Designing a minibinder against the transcriptional repressor NrdR

The target is NrdR, a bacterial repressor of ribonucleotide reductase genes.

Target sequence: MRCPFCGNGDTQVKDSRPTEDSAAIRRRRFCPACNSRFTTFERVQLRDLVIVKKDGQRSAFDRDKLARSIRIACRKRPVDEDSIERIVNGIQRRLESSGDTEINSKAVGELVMEGLRGLDPVAYVRFASVYRNFREAKDFEDFVETLGGSAD

The site is mostly helical. On the target, nonpolar residues such as I72, F127, V130, F140 and V144 lie among basic ones, including R68, R75, K76, R126 and R135. The binder is an 89-residue miniprotein that meets this surface mainly through its first and fourth helices.

Starting binder sequence: SEKRKKRLINAAYDMFLSIVEIFAEFLDDEEAYVLAEEASKIFAEARENNLSIDETERRVRKAISKVKERKFFNELFDALIEVARKIEQ

A model of the two together, with the target as the first chain:
């Protein structure tokens, strides 16, 4: 592995141990060129998924970012964290099993809306407003009227 | 009652903020993060100092004007501020 301080390619592993949760291997490394020490973690990586947004921008699928977005939609709603985690896990599994390496962000948004539709109508409206075309004013007016009935 | 009206108007503001935050987080939009932070401060001040809907609108639209997606956020805010105005009546 290349030294992050001096760029030497011949760094040495001095110690390898599982992390406390056994999900990774912690390795302590030494660079003989500059005498630096550093630590690396080795984790399982099943598949890299690339999300392609409406404007063509590409980013790696980020499970934690997806979870945070759903938590924001569910803020101040009677939705527990286990329900949110189940939605996120289900979405990730469906994307990984699809066989595609590039995923349209609209497809991810539709899966999120599917999960929220059965869970909480206000969270659904909050998230759907990001993915629905507001130029279809009738659809947006319907969502906003749900706000008036669900606000407290 | 005036307490109930104020609570509902603030819920409409919270709806706008939540949607901006989802936009920022899910679409990785730095300008939307800034808008969310600015809107959060404006709504907190409106709640604490009883800002009028007109003054709150003025400040939020100024913040929206600084972002690329200003058309989307103005249209969103139009719908939510209309709800706030109906509640005040």

All structures and outcomes here come from computational prediction of the complex and its interface, and none is measured. Each variant is made from the best design so far, called the parent, and compared with it.

If F26Q is applied to the binder's first helix, binding is predicted to go up. The phenylalanine rests against target L66, S69, V108, F127 and Y131, with a backbone hydrogen bond to S69. Glutamine keeps the F127 contact and hydrogen bonds to S69 and Y131, which suggests that an amide suits these two hydroxyl-bearing residues better than a ring does. The binder also shifts, so the gain may not be wholly local. Its R4 now pairs with target E145 and its R7 bonds to the backbone of target G148, while its S18 loses a hydrogen bond to target R75. This variant becomes the parent.

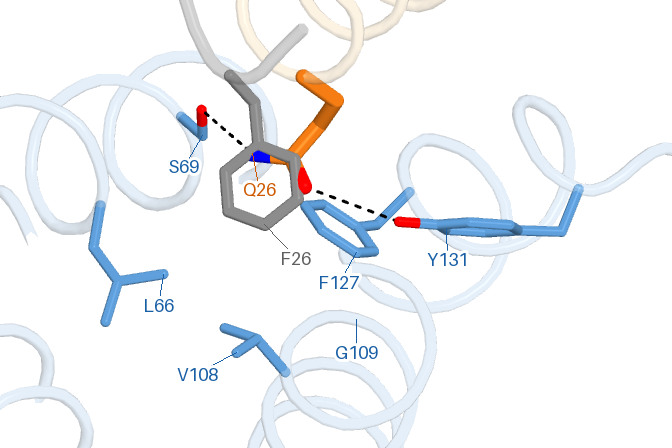
F26Q near target L66, S69, F127 and Y131, with the old side chain in gray, the new one in orange and target residues in blue. Only one of the repeated predictions is pictured each time, with dashes for its possible hydrogen bonds; the description keeps to bonds found in a majority of the models.

The variant with M15Y and S18Y, both in the first helix, has lower predicted affinity. Binder M15 touches target R126 and F143, and tyrosine extends this to V122, F140, V144 and L147. At position 18, tyrosine adds target R75 to the existing R126 contact. Elsewhere, however, binder R4 loses target E145 and binder I19 loses target F140. The added rings may disturb the seating of the helix, though neither can be blamed individually. More contact need not mean a better fit, and the parent stays.

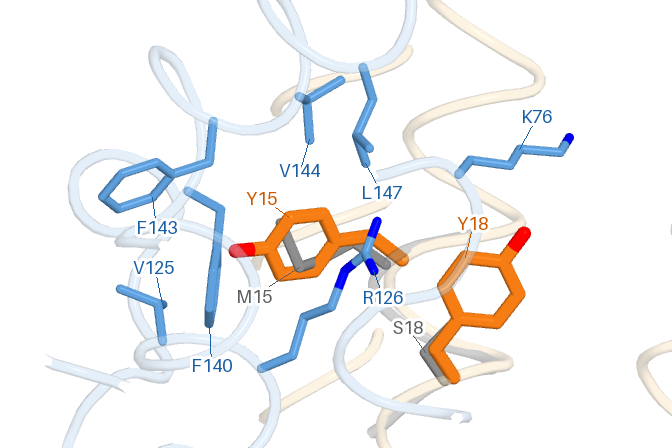
M15Y and S18Y with target residues including R126, F140, F143, V144 and L147.

For D14W with L80Y, the predicted verdict is a large loss. In the parent, D14 in the first helix forms a salt bridge with target K76, and L80 in the fourth lies against target F140. The variant cannot be placed reliably on the target, so its contacts are unknown. Loss of the charge pair or crowding by either aromatic ring could be responsible.

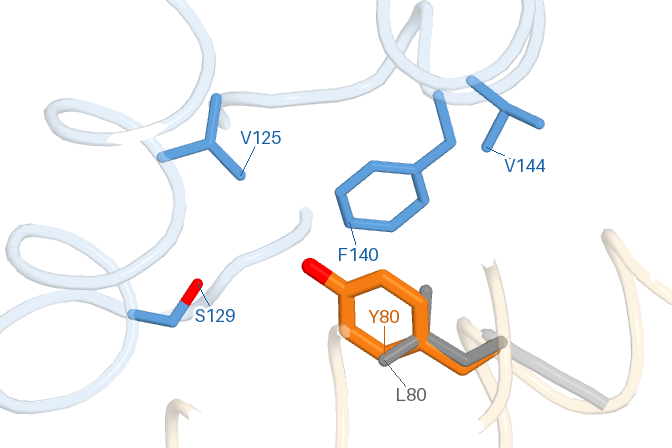
L80Y beside target V125, S129, F140 and V144.

Versus the parent, the combination of E25Q and E69L is expected to bind far worse. Binder E25, in the first helix, pairs with target R68, whereas binder E69 sits in a loop with no lasting target contact. No dependable binding arrangement emerges. Neutralizing E25 is the more obvious suspect, but this variant cannot separate the two replacements.

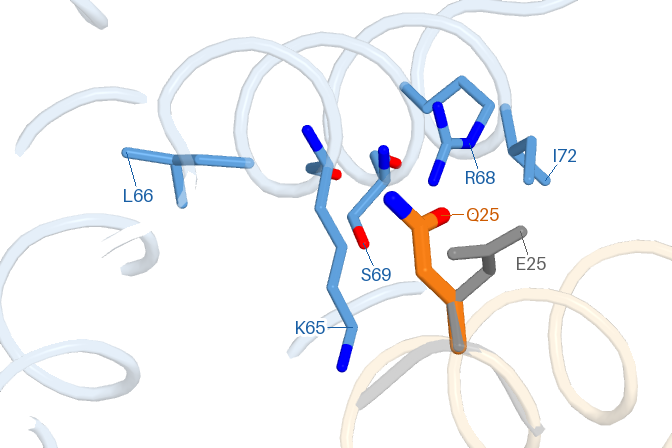
E25Q, overlaid on the parent's pose, near target K65, R68, S69 and I72.

When binding is modelled for E21D, the result is a steep drop from the parent. This first-helix glutamate lies along target I72 and ends in a salt bridge with R75, and with aspartate the binder finds no convincing position. Aspartate keeps the charge but is one methylene shorter, so reach probably matters here.

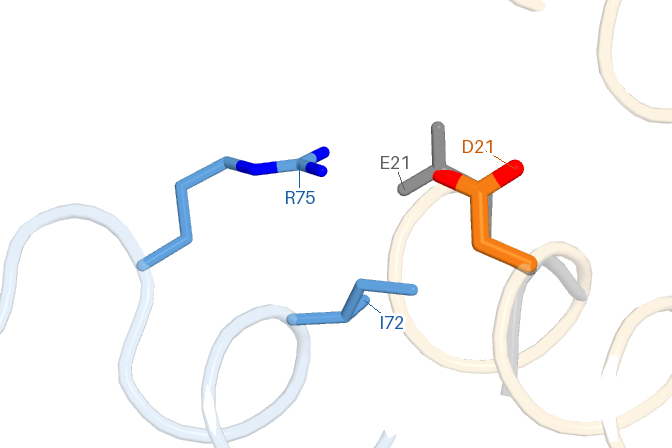
E21D, overlaid on the parent's pose, with target I72 and R75.

If R4M and E82P are introduced together, computed binding improves. Methionine, near the start of the first helix, gives up the salt bridge from R4 to target E145 and finds no steady partner. Position 82, in the fourth helix, only grazes target A137 as either glutamate or proline. Elsewhere, binder M15 gains contact with target V144, S18 hydrogen bonds to target R126, and A79 reaches target E136, while L76 loses target F134. Proline usually disrupts helices, and a small reseating of the binder is conceivable, but the local contacts do not explain the gain. Both replacements pass into the new parent, with neither credited alone.

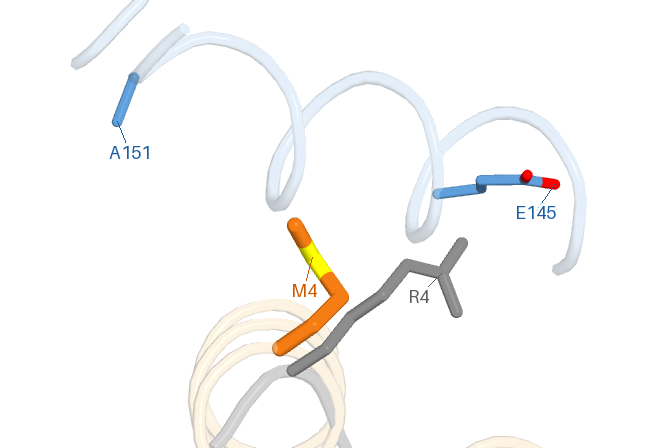
R4M with target E145 and A151.

The variant carrying I19R and L27W has sharply reduced predicted affinity. Binder I19, in the first helix, nestles against target R126, S129 and F140, while L27 at the end of that helix only brushes target K53. The variant's placement is too uncertain to read. Arginine may fit poorly into a space suited to isoleucine, and it brings a positive charge near R126, but the tryptophan could also contribute.

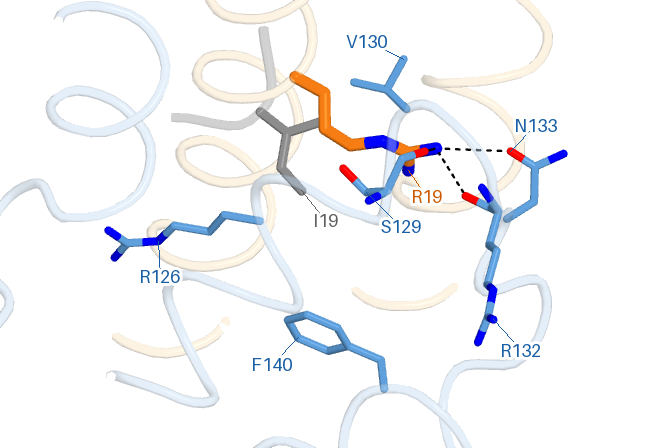
I19R among target residues including R126, S129, V130 and F140.

For E25Q on its own, the computed verdict is a large loss. Binder E25 both leans on target R68 and forms a salt bridge with it. Glutamine holds no steady contact, and the binder adopts a different pose. Since the two side chains are nearly the same size, the negative charge is probably what matters. This could also account for the earlier result with E69L, although that variant has a different parent.

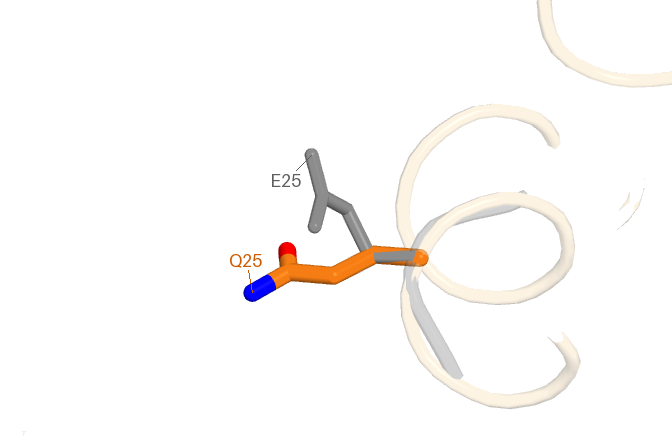
E25Q, with the parent overlaid on the variant's pose and no target residues drawn.

Compared with the parent, I19L is predicted to bind much more weakly. The isoleucine's contacts with target R126, S129 and F140 give way to a complex with no reliable arrangement. Leucine has the same size and similar hydrophobicity but branches one carbon farther from the backbone. Together with the arginine variant, this suggests that the position depends on isoleucine's particular shape.

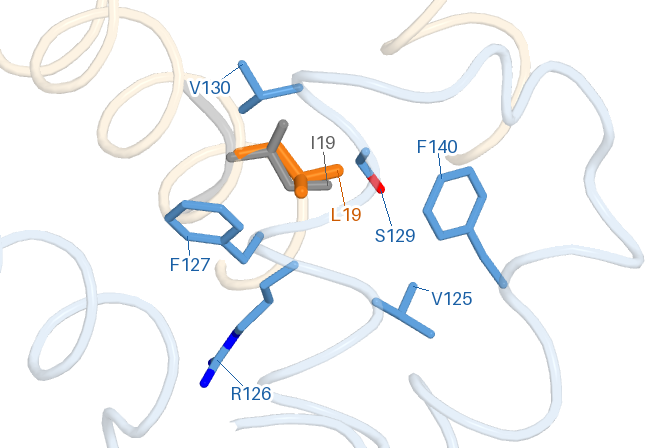
I19L, overlaid on the parent's pose, near target R126, S129, V130 and F140.

Modelled binding for F72W comes out about level with the parent. In the binder's fourth helix, F72 touches target V130, and tryptophan keeps that contact while adding S129 and R135. There seems to be room for the larger ring but little reward for it, so the parent keeps its phenylalanine.

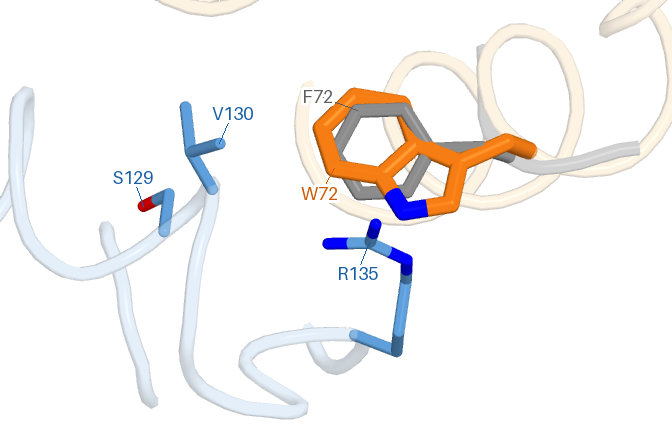
F72W with target S129, V130 and R135.

If I22L is made in the first helix, predicted binding falls a long way. Binder I22 sits among target I72, A73, R126, F127 and V130. Leucine retains most of these but exchanges V130 for the polar S69. Other binder contacts disappear too: M15 with target V144, E21 with target I72 and A79 with target E136. The moved branch probably fills this largely nonpolar pocket less well and unsettles the surrounding interface.

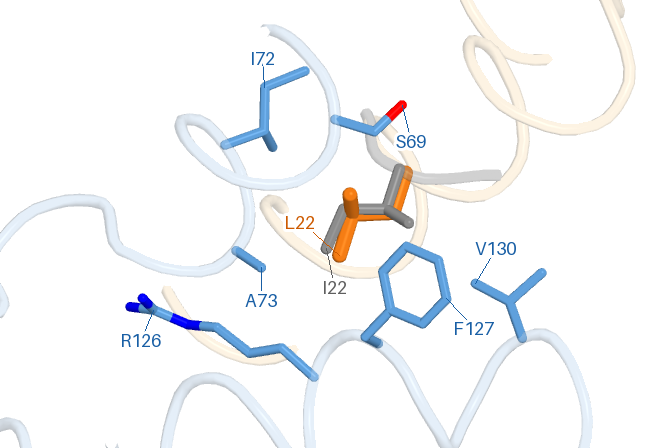
I22L among target S69, I72, A73, R126, F127 and V130.

The affinity of the variant with I22G and F23Y is computed to be far lower. Binder I22 fills the pocket just described and its neighbor F23 rests on target V130, but the variant has no trustworthy placement. Glycine would leave the pocket empty and tends to destabilize helices, while tyrosine adds a hydroxyl near a nonpolar contact. Their shares in the loss are unknown.

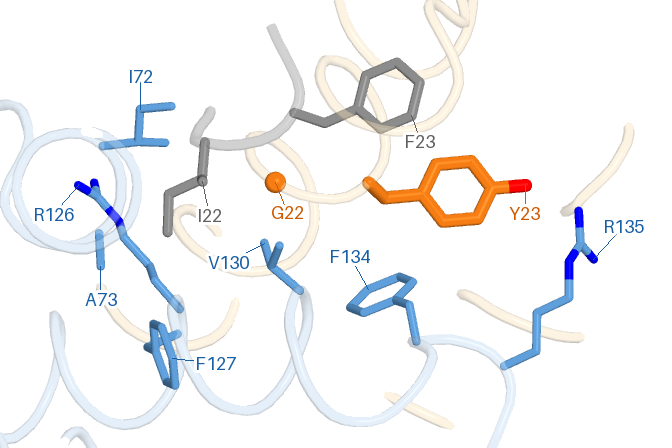
I22G and F23Y with target residues including I72, A73, F127 and V130.

For S18A with E75D, the prediction is a heavy loss. In the parent, binder S18 hydrogen bonds to target R126, and binder E75 in the fourth helix lies against target R135 and pairs with its charge. The variant does not settle into a credible complex. Alanine removes the hydroxyl and aspartate shortens the acid, so either arginine contact might be compromised.

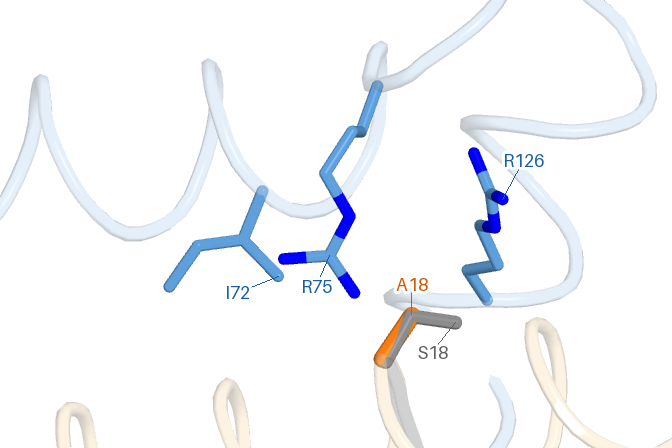
S18A, overlaid on the parent's pose, near target I72, R75 and R126.

Against the parent, D14N with E75D is expected to bind far less well. In this parent, binder D14 forms salt bridges with target R75, K76 and R126 and touches L147, while binder E75 pairs with target R135. Again the binder's position is unresolved. Asparagine, like tryptophan earlier, removes the charge facing a basic cluster. But E75D also accompanies the loss with S18A, so it might explain both results, and none of these replacements is tested alone.

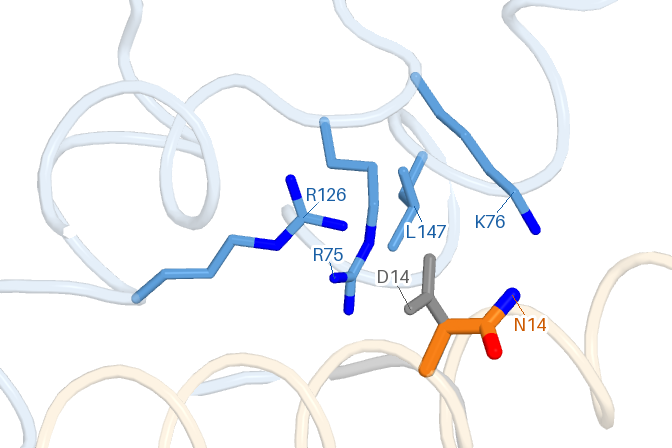
D14N, overlaid on the parent's pose, with target R75, K76, R126 and L147.

Binding computed for E21V falls well below that of the parent. The glutamate's contacts with target I72 and R75 vanish, and valine makes no stable contact in their place. Binder L8 also loses target E145, D14 its salt bridge to target K76, and S18 its hydrogen bond to target R126. Read alongside E21D, this suggests that the position needs an acid long enough to pass I72 and reach R75.

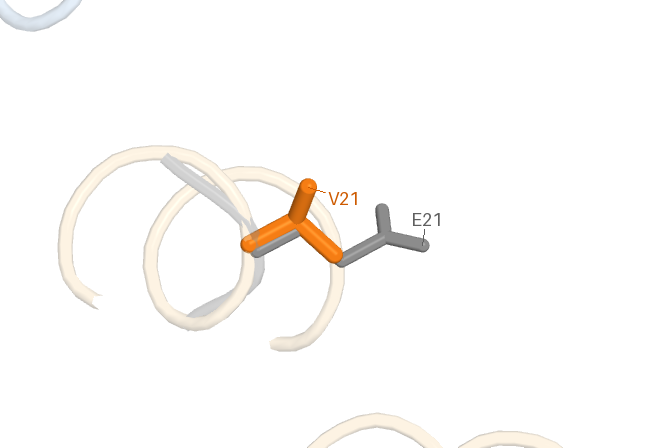
E21V, with the parent overlaid on the variant's pose and no target residues drawn.

The best design overall carries R4M, F26Q and E82P. It is predicted to bind far better than the starting design, and its interface is modelled with confidence.

Final binder sequence: SEKMKKRLINAAYDMFLSIVEIFAEQLDDEEAYVLAEEASKIFAEARENNLSIDETERRVRKAISKVKERKFFNELFDALIPVARKIEQ

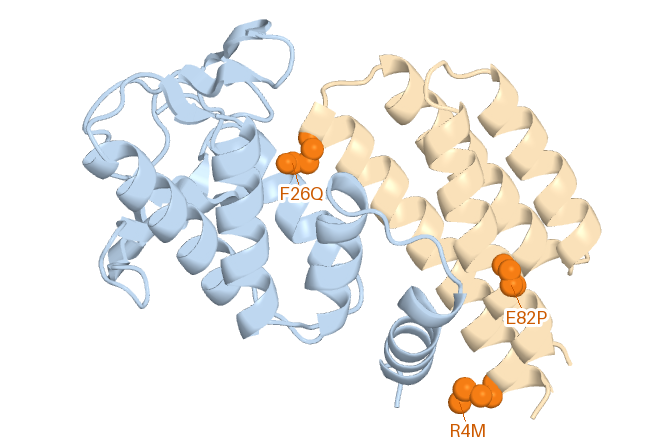
The whole final complex, with the target in pale blue, the binder in pale orange and the side chains that differ from the start as orange spheres.

The predictions favor a binder whose first helix combines closely fitted nonpolar side chains with well-placed polar ones. Isoleucine is preferred at position 19, against target R126, S129 and F140, and at position 22, between target I72, F127 and V130. Glutamate suits positions 21 and 25, facing target R75 and R68, and glutamine at position 26 supplies hydrogen bonds to target S69 and Y131.

With less certainty, because they are only replaced in pairs, the predictions support keeping binder D14 by the basic cluster, M15 and S18 by target R126, F23 on target V130, E75 by target R135 and L80 on target F140. Position 72 accepts phenylalanine or tryptophan, and M4 and P82 are favored only as a pair. The changes to avoid are shortening or neutralizing the acids that face the target's arginines, treating leucine as interchangeable with isoleucine, and adding bulk merely to make more contact.